# Editing a minibinder against an IPExxxVDY family protein

The target is an IPExxxVDY family protein from Bacteroidota, possibly a single domain of it: MHETTAMARKKLISEPLSYPDLGIIGISSQLKDYRLAYHINLTAALSLTRLDDLPVYQEKEGTLPEFPLFAYYECNRRLHFYLIGNSNHTAKLVPAYRQADYFLLTKGPFDPEHLDSLLRTIRKIEGVQLAFNVEGAKVKNLEGIMTDLELHLVGKGV

The starting binder is a helical, 65-residue minibinder: NEELIRQLEYQVRRFDRVLDIVRELIEDNPEAFRNGDSEAFARVFELLEKLFRGIYRVLKKLAEQ

A model of the two together, with the target as the first chain:
């Protein structure tokens, strides 16, 4: 009992929120957000649809900038897709990855072969200069971003 | 400590928004809430847990100052 209680408290305080079902693809492209979404939809057979821009709290600046957001849920794979712009003229969503103009997130049952196929498909889009996997552990504010994303999406089915 | 206080204030605003959404879901879908079979309610409860952890972490850091 005593060890179980101490483990529960330590788990709540020190356990980093882990996102084992989250894939992150960084995309370098000068395409406008709606054009990139269109080409991703065409080549990867998705239906990314624009939502209201995503407000994400920036702890260091104490600001709440908003970023372009597209979303799609594929029910057959139970897989959520989110395309998020890394810039909004005054701020970067993830400053450590300045080379990425967008992030494509996948959330749901993990299938590394499907994720690798998606990455290769994005790399073939004309106007995409670079696409690469991003390790969630290297995104400092990942928990904050994902919390604000989930809060933004509640009740929308995506 | 001003940064931590700002973080706490934002975490409380996140929590307030979730509570408003919960109120609306209950008012609009009382049957789904009672049965606990709505995916939207499940996502909201997971979000509440994340927000509680976030508030706790900030309070812990403030107490360590």
């Amino acid at each position: 009992m005593h060890e179980t209680t101490a483990m529960a408290r330590k788990k709540l305080i020190s356990e980093p929120l882990s996102y084992p079902d989250l894939g992150i693809i960084g995309i370098s492209s000068q395409l406008k957000d709606y054009r990139l979404a269109y080409h991703i939809n065409l080549t990867a057979a998705l239906s990314l649809t624009r939502l209201d821009d995503l407000p994400v709290y920036q702890e260091k600046e104490g600001t709440l900038p908003e970023f372009p957001l597209f979303a799609y849920y594929e029910c057959n794979r139970r897989l959520h897709f989110y395309l998020i712009g890394n810039s909004n003229h005054t701020a970067k969503l993830v400053p450590a990855y300045r080379q990425a103009d967008y992030f494509l997130l996948t959330k749901g049952p993990f299938d590394p072969e499907h994720l690798d196929s998606l990455l290769r498909t994005i790399r073939k889009i004309e106007g995409v200069q670079l696409a690469f996997n991003v390790e969630g552990a290297k995104v400092k504010n990942l928990e904050g971003i994902m919390t604000d994303l989930e809060l933004h999406l509640v009740g929308k089915g995506v | 400590n001003e940064e931590l206080i700002r973080q706490l204030e934002y975490q409380v605003r996140r929590f307030d928004r979730v509570l408003d959404i919960v109120r609306e879901l209950i008012e609009d879908n009382p049957e789904a809430f009672r049965n606990g079979d709505s995916e939207a309610f499940a996502r909201v409860f997971e979000l509440l847990e994340k927000l509680f952890r976030g508030i706790y972490r900030v309070l812990k850091k403030l107490a360590e100052q």

The site centers on a target helix carrying E143, G144, T147, D148, E150 and L151, flanked by loop residues such as Y57, E59 and V154. The binder meets it with helices 1 and 3. All structures and binding effects here are computed predictions, not measurements.

Each round edits the working design, meaning the best so far, and is compared with it.

## Round 1: I21L+L47V

Predicted affinity decreases sharply. In the starting binder, I21 on helix 1 rests against target V154, and L47 on helix 3 against target E150 and L151. Both edits preserve hydrophobicity but change shape, and the variant cannot be placed reliably. Either could be responsible.

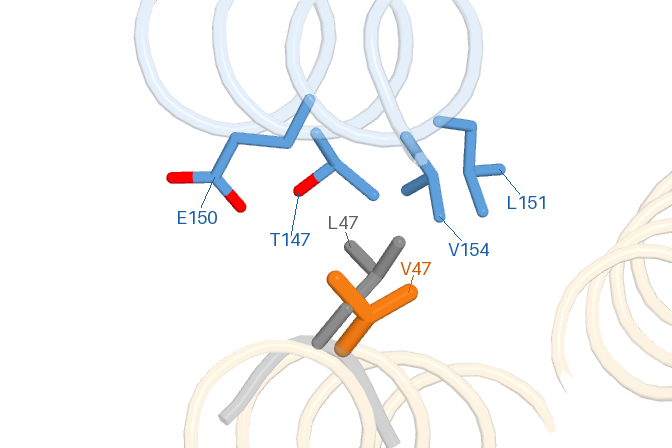
L47V near target T147, E150, L151 and V154, with the old side chain gray, the new one orange and target residues blue. Here and below, any dashes link polar atoms that lie close in one sampled model; the text counts only contacts that most of the models share.

## Round 2: E3R+R14Q

The predicted effect is positive, and both edits carry forward. On helix 1, R14 gives up a salt bridge to target D148, a hydrogen bond to the G144 backbone and packing against T147; Q14 retains only L151. Binder position 3 still just brushes the target's E59 loop, while binder Q7 gains contact with target Y57. Arginine may suit the nearby E59 better than glutamate does, but neither edit is isolated.

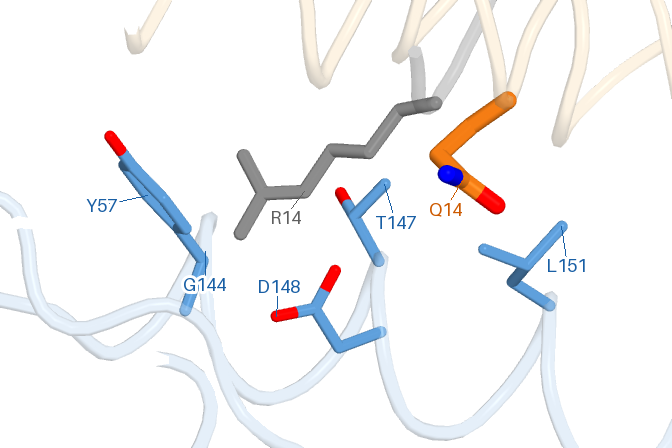
R14Q beside target Y57, G144, T147, D148 and L151.

## Round 3: R3N+Y56W

This pair decreases predicted affinity. Binder N3 grazes the same target loop as R3, but without a positive charge. On helix 3, Y56 lies against target I13, whereas W56 finds no lasting partner. Either loss could matter.

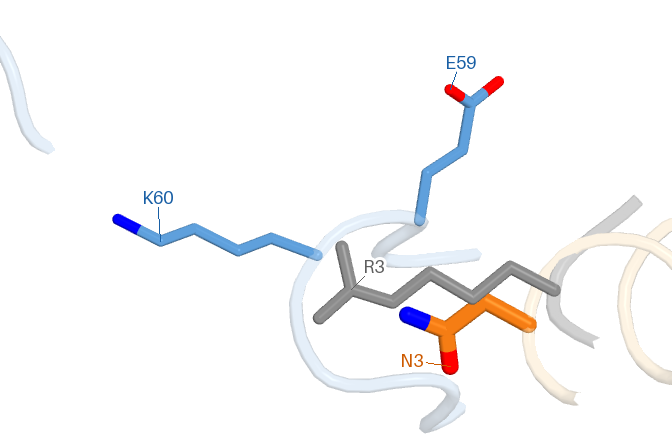
R3N next to target E59 and K60.

## Round 4: I21W+R53E

The predicted effect is negative. Binder W21 keeps the contact with target V154, and binder L47 picks up T147. On helix 3, however, R53 leans on target L17, while E53 sits near the acidic target E143. Repulsion is a plausible cause, though the bulky tryptophan may contribute.

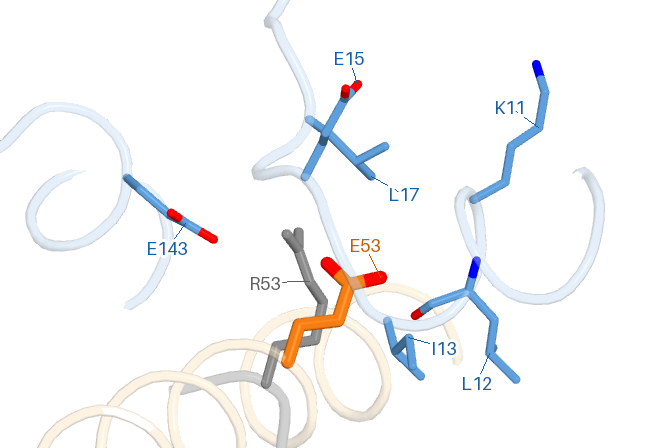
R53E among target residues including L17 and E143.

## Round 5: R3W+E64D

Predicted affinity decreases greatly, and no dependable binding mode emerges. Binder R3 only skims the target, and E64, at the end of helix 3, has no persistent contact, so the contacts do not explain the loss.

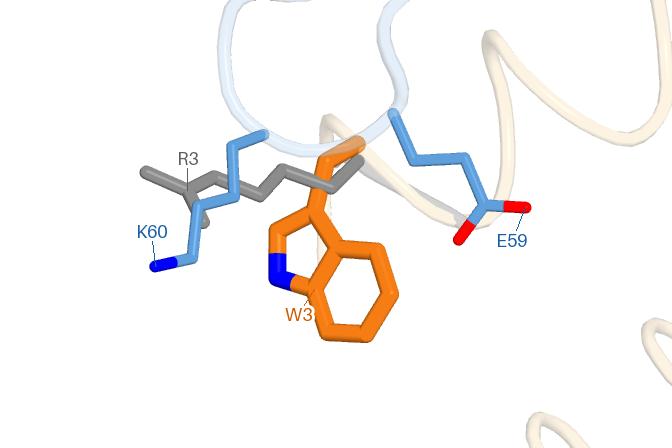
R3W near target E59 and K60, with the variant overlaid on the earlier design's pose.

## Round 6: G54A

Predicted affinity is essentially unchanged. Alanine usually suits a helix better than glycine, but neither engages the target steadily from this spot on helix 3. The working design keeps G54.

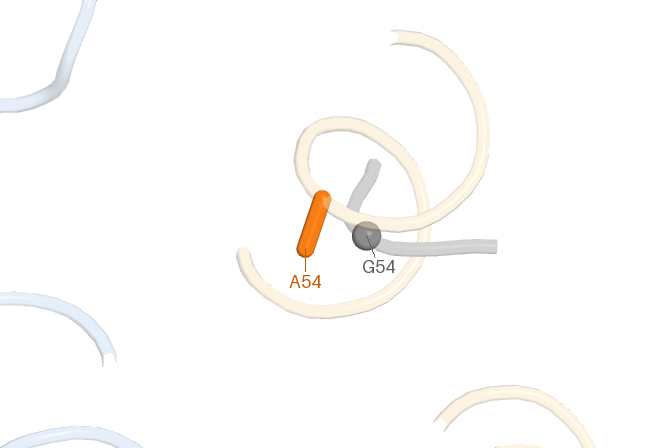
G54A, with no target residue close enough to draw.

## Round 7: K50A

The predicted effect is strongly negative. K50, on binder helix 3, lies near target K107, so removing its charge might seem helpful, yet the alanine variant has no convincing pose. The lysine's long chain, which contacts target L17 in the starting complex, may matter more than that repulsion.

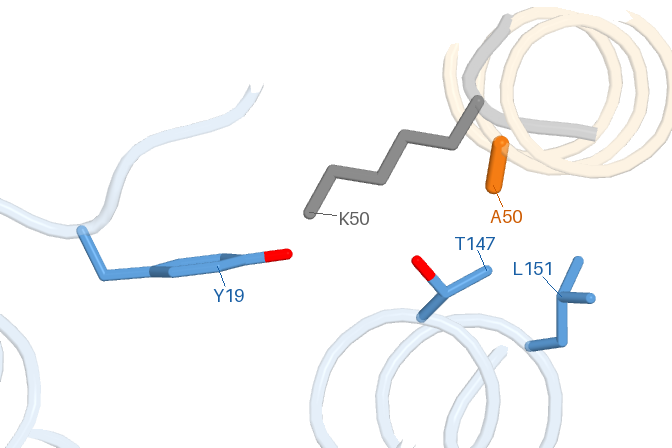
K50A near target Y19, T147 and L151.

## Round 8: Q7L+L47V

The predicted effect is about neutral, so neither edit is kept. On helix 1, L7 preserves Q7's packing against target Y57 and E59 but loses its hydrogen bond to E59. Binder V47 still reaches target E150 and L151. That tolerance casts suspicion on I21L in round 1, although the backgrounds differ.

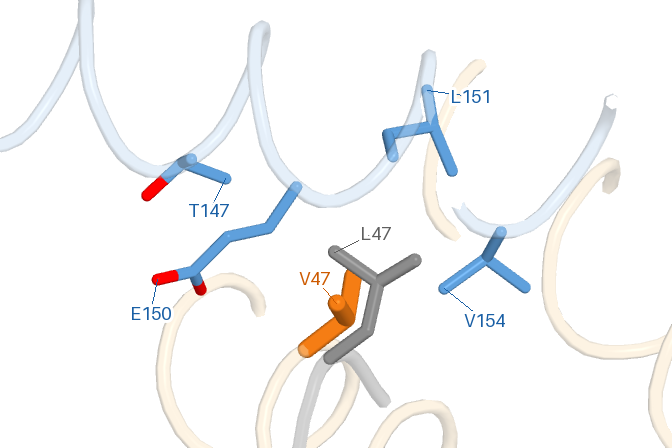
L47V against target T147, E150, L151 and V154.

## Round 9: R3Y

Tyrosine here decreases predicted affinity. Binder R3 lightly touches target Y57, E59 and K60, while Y3 grazes only E59. Every variant replacing R3 has fared worse, suggesting that a flexible, positive side chain suits this edge of the site.

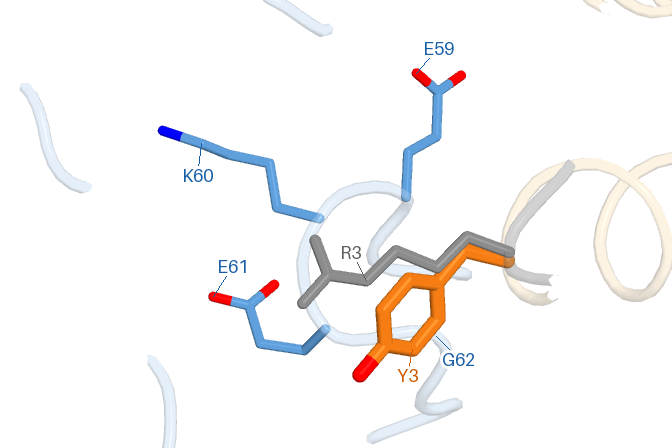
R3Y near target E59, K60, E61 and G62, with the old binder overlaid on the new pose.

## Round 10: R43Y

A large decrease in predicted affinity follows. From helix 3, R43 forms a salt bridge with target E150 and a hydrogen bond to the V158 backbone. Tyrosine cannot supply that charge pairing, and the binder's placement becomes uncertain, so R43 looks like an anchor.

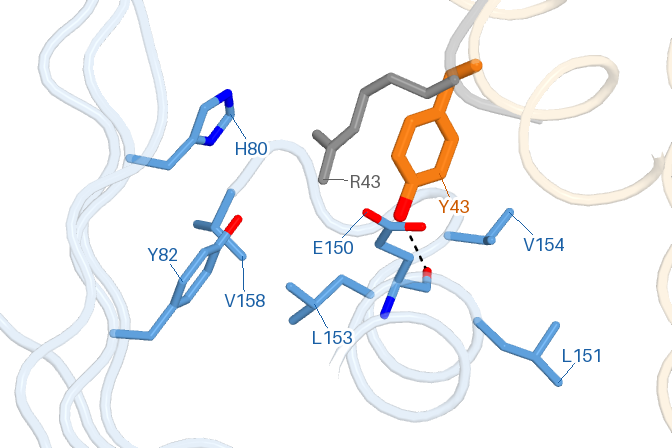
R43Y among target residues including Y82, E150 and V158.

## Round 11: R6H+K50Y

The predicted effect is very negative, with no trustworthy model of the complex. R6, on binder helix 1, only brushes target Y57 and the K60 to G62 stretch. K50Y again removes the lysine near target K107 and is the likelier cause given round 7, but R6H cannot be cleared.

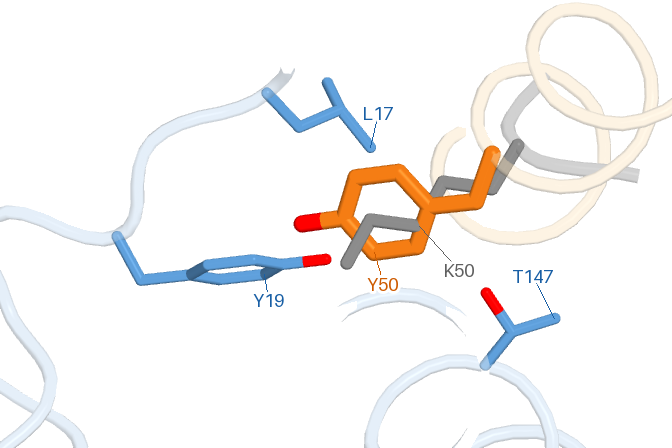
K50Y near target L17, Y19 and T147.

## Round 12: E39D

Predicted affinity stays about level, and E39 remains. Shortening this acidic side chain on helix 3 removes a faint contact with target H80, which apparently contributes little.

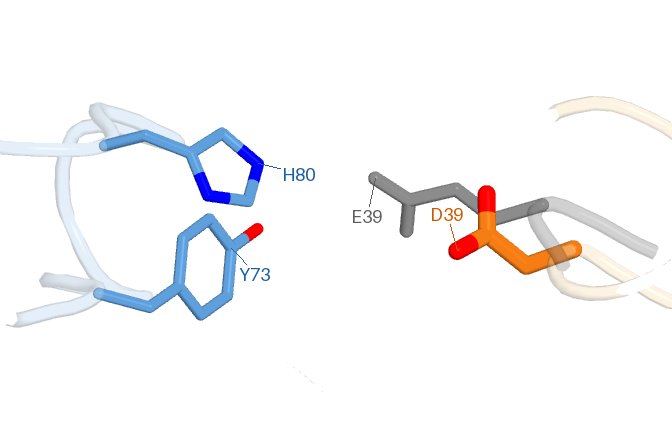
E39D near target Y73 and H80.

## Round 13: Q7L

Predicted affinity increases, and L7 joins the working design. Leucine still sits against target Y57 and E59, without glutamine's hydrogen bond to E59. A nonpolar side chain probably suits the tyrosine ring and the glutamate's carbon chain better. In hindsight, L47V seems to cancel this gain in round 8.

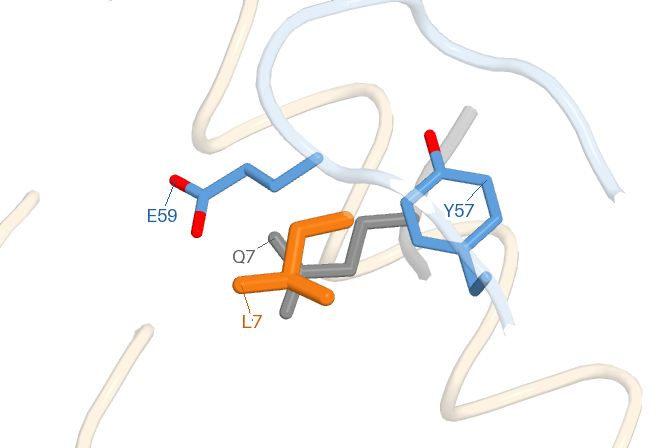
Q7L against target Y57 and E59.

## Round 14: A40P

The predicted effect is heavily negative, leaving the binder without a well-defined position. A40 makes no sustained target contact, so the cause is probably structural: proline may distort helix 3 about one turn before the binder's R43.

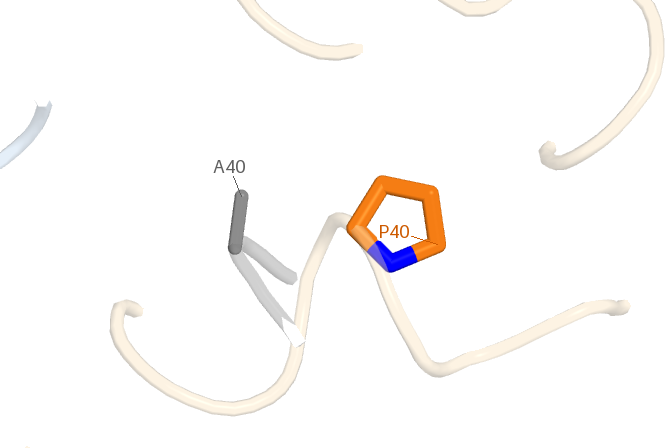
A40P, overlaid on the earlier design's pose, with no target residue close enough to draw.

## Round 15: Q11K+G54A

Together these increase predicted affinity, and both are kept. Neither original residue holds a target contact. Now K11, on helix 1, brushes target G144 and T147, A54 brushes E143, and binder Q14 gains a hydrogen bond to D148. Lysine plausibly suits this acidic helix. G54A alone is neutral in round 6, which points toward Q11K, though the two may cooperate.

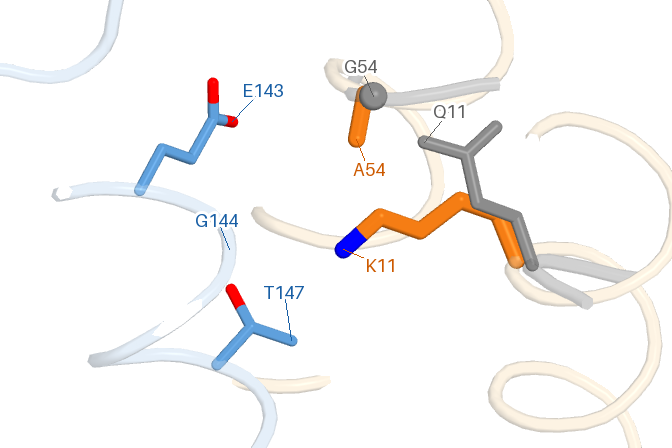
Q11K and G54A beside target E143, G144 and T147.

## Round 16: Y56W

There is little change in predicted affinity, so Y56 stays. The larger ring only grazes target I13, where tyrosine packs against it. This hints that the contact is dispensable and that R3N drives the loss in round 3.

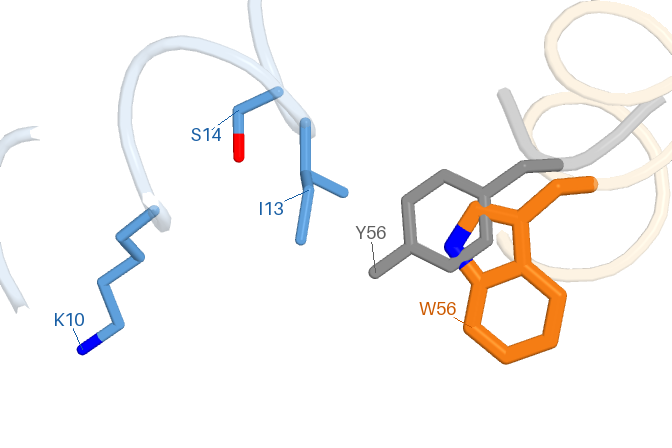
Y56W near target K10, I13 and S14.

## Round 17: Y56E

The predicted effect is positive, and the edit is adopted. Binder E56 abandons target I13 and has no steady partner. Elsewhere, binder R43 gains a hydrogen bond to target Y82, and binder K50 settles against target Y19. Removing the ring may let helix 3 seat better, though that is an inference.

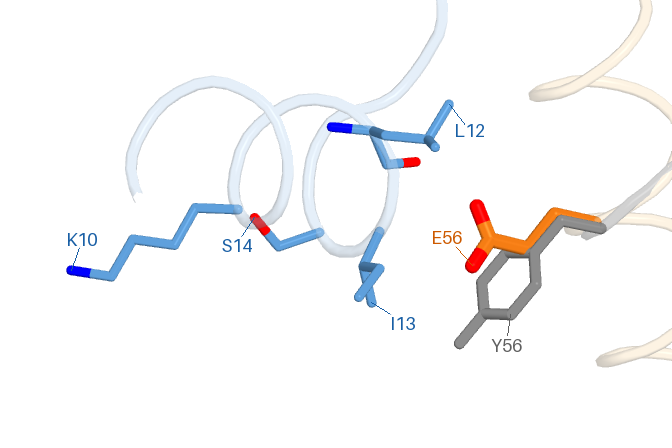
Y56E near target K10, L12, I13 and S14.

## The resulting design

The best design overall combines E3R+Q7L+Q11K+R14Q+G54A+Y56E: NERLIRLLEYKVRQFDRVLDIVRELIEDNPEAFRNGDSEAFARVFELLEKLFRAIERVLKKLAEQ

Its predicted affinity is far higher than the starting binder's, and its interface is modelled with confidence.

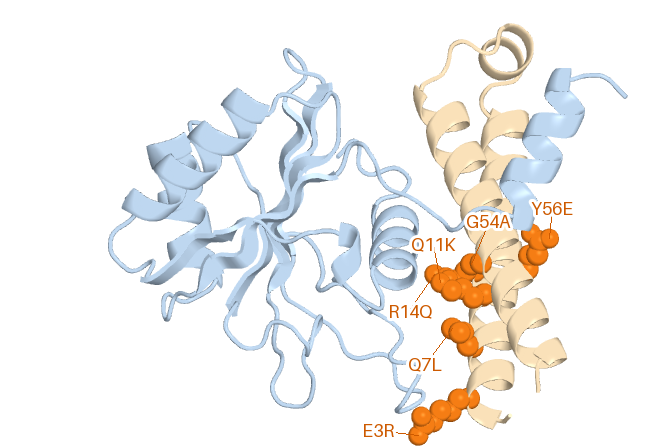
The final complex, with the target pale blue, the binder pale orange and side chains that differ from the start as orange spheres.

## What this target wants from a binder

On binder helix 1, the predictions favor arginine at 3, against target K60 and near E59, and leucine at 7 against target Y57 and E59. Binder Y10, never edited, packs against target Y57 and L64 and hydrogen-bonds to D148. The polar K11 and Q14 hydrogen-bond to target T147 and D148 respectively, though each arrives with another edit. Binder Q14 and R17 cover target L151, and I21 covers V154.

On helix 3, the predictions favor arginine at 43, linking target E150, Y82 and the V158 backbone, and lysine at 50 against target Y19. Leucine appears preferable to valine at 47, where it meets target T147, E150 and L151, with binder L51 also on T147. At 56, glutamate is favored over tyrosine or tryptophan despite having no steady contact.

The predictions argue against tyrosine at binder positions 3 or 43, alanine at 50 and proline at 40. Evidence from paired edits also counts, less firmly, against asparagine or tryptophan at 3, tyrosine at 50, replacing I21, and an acidic residue at 53 near target E143.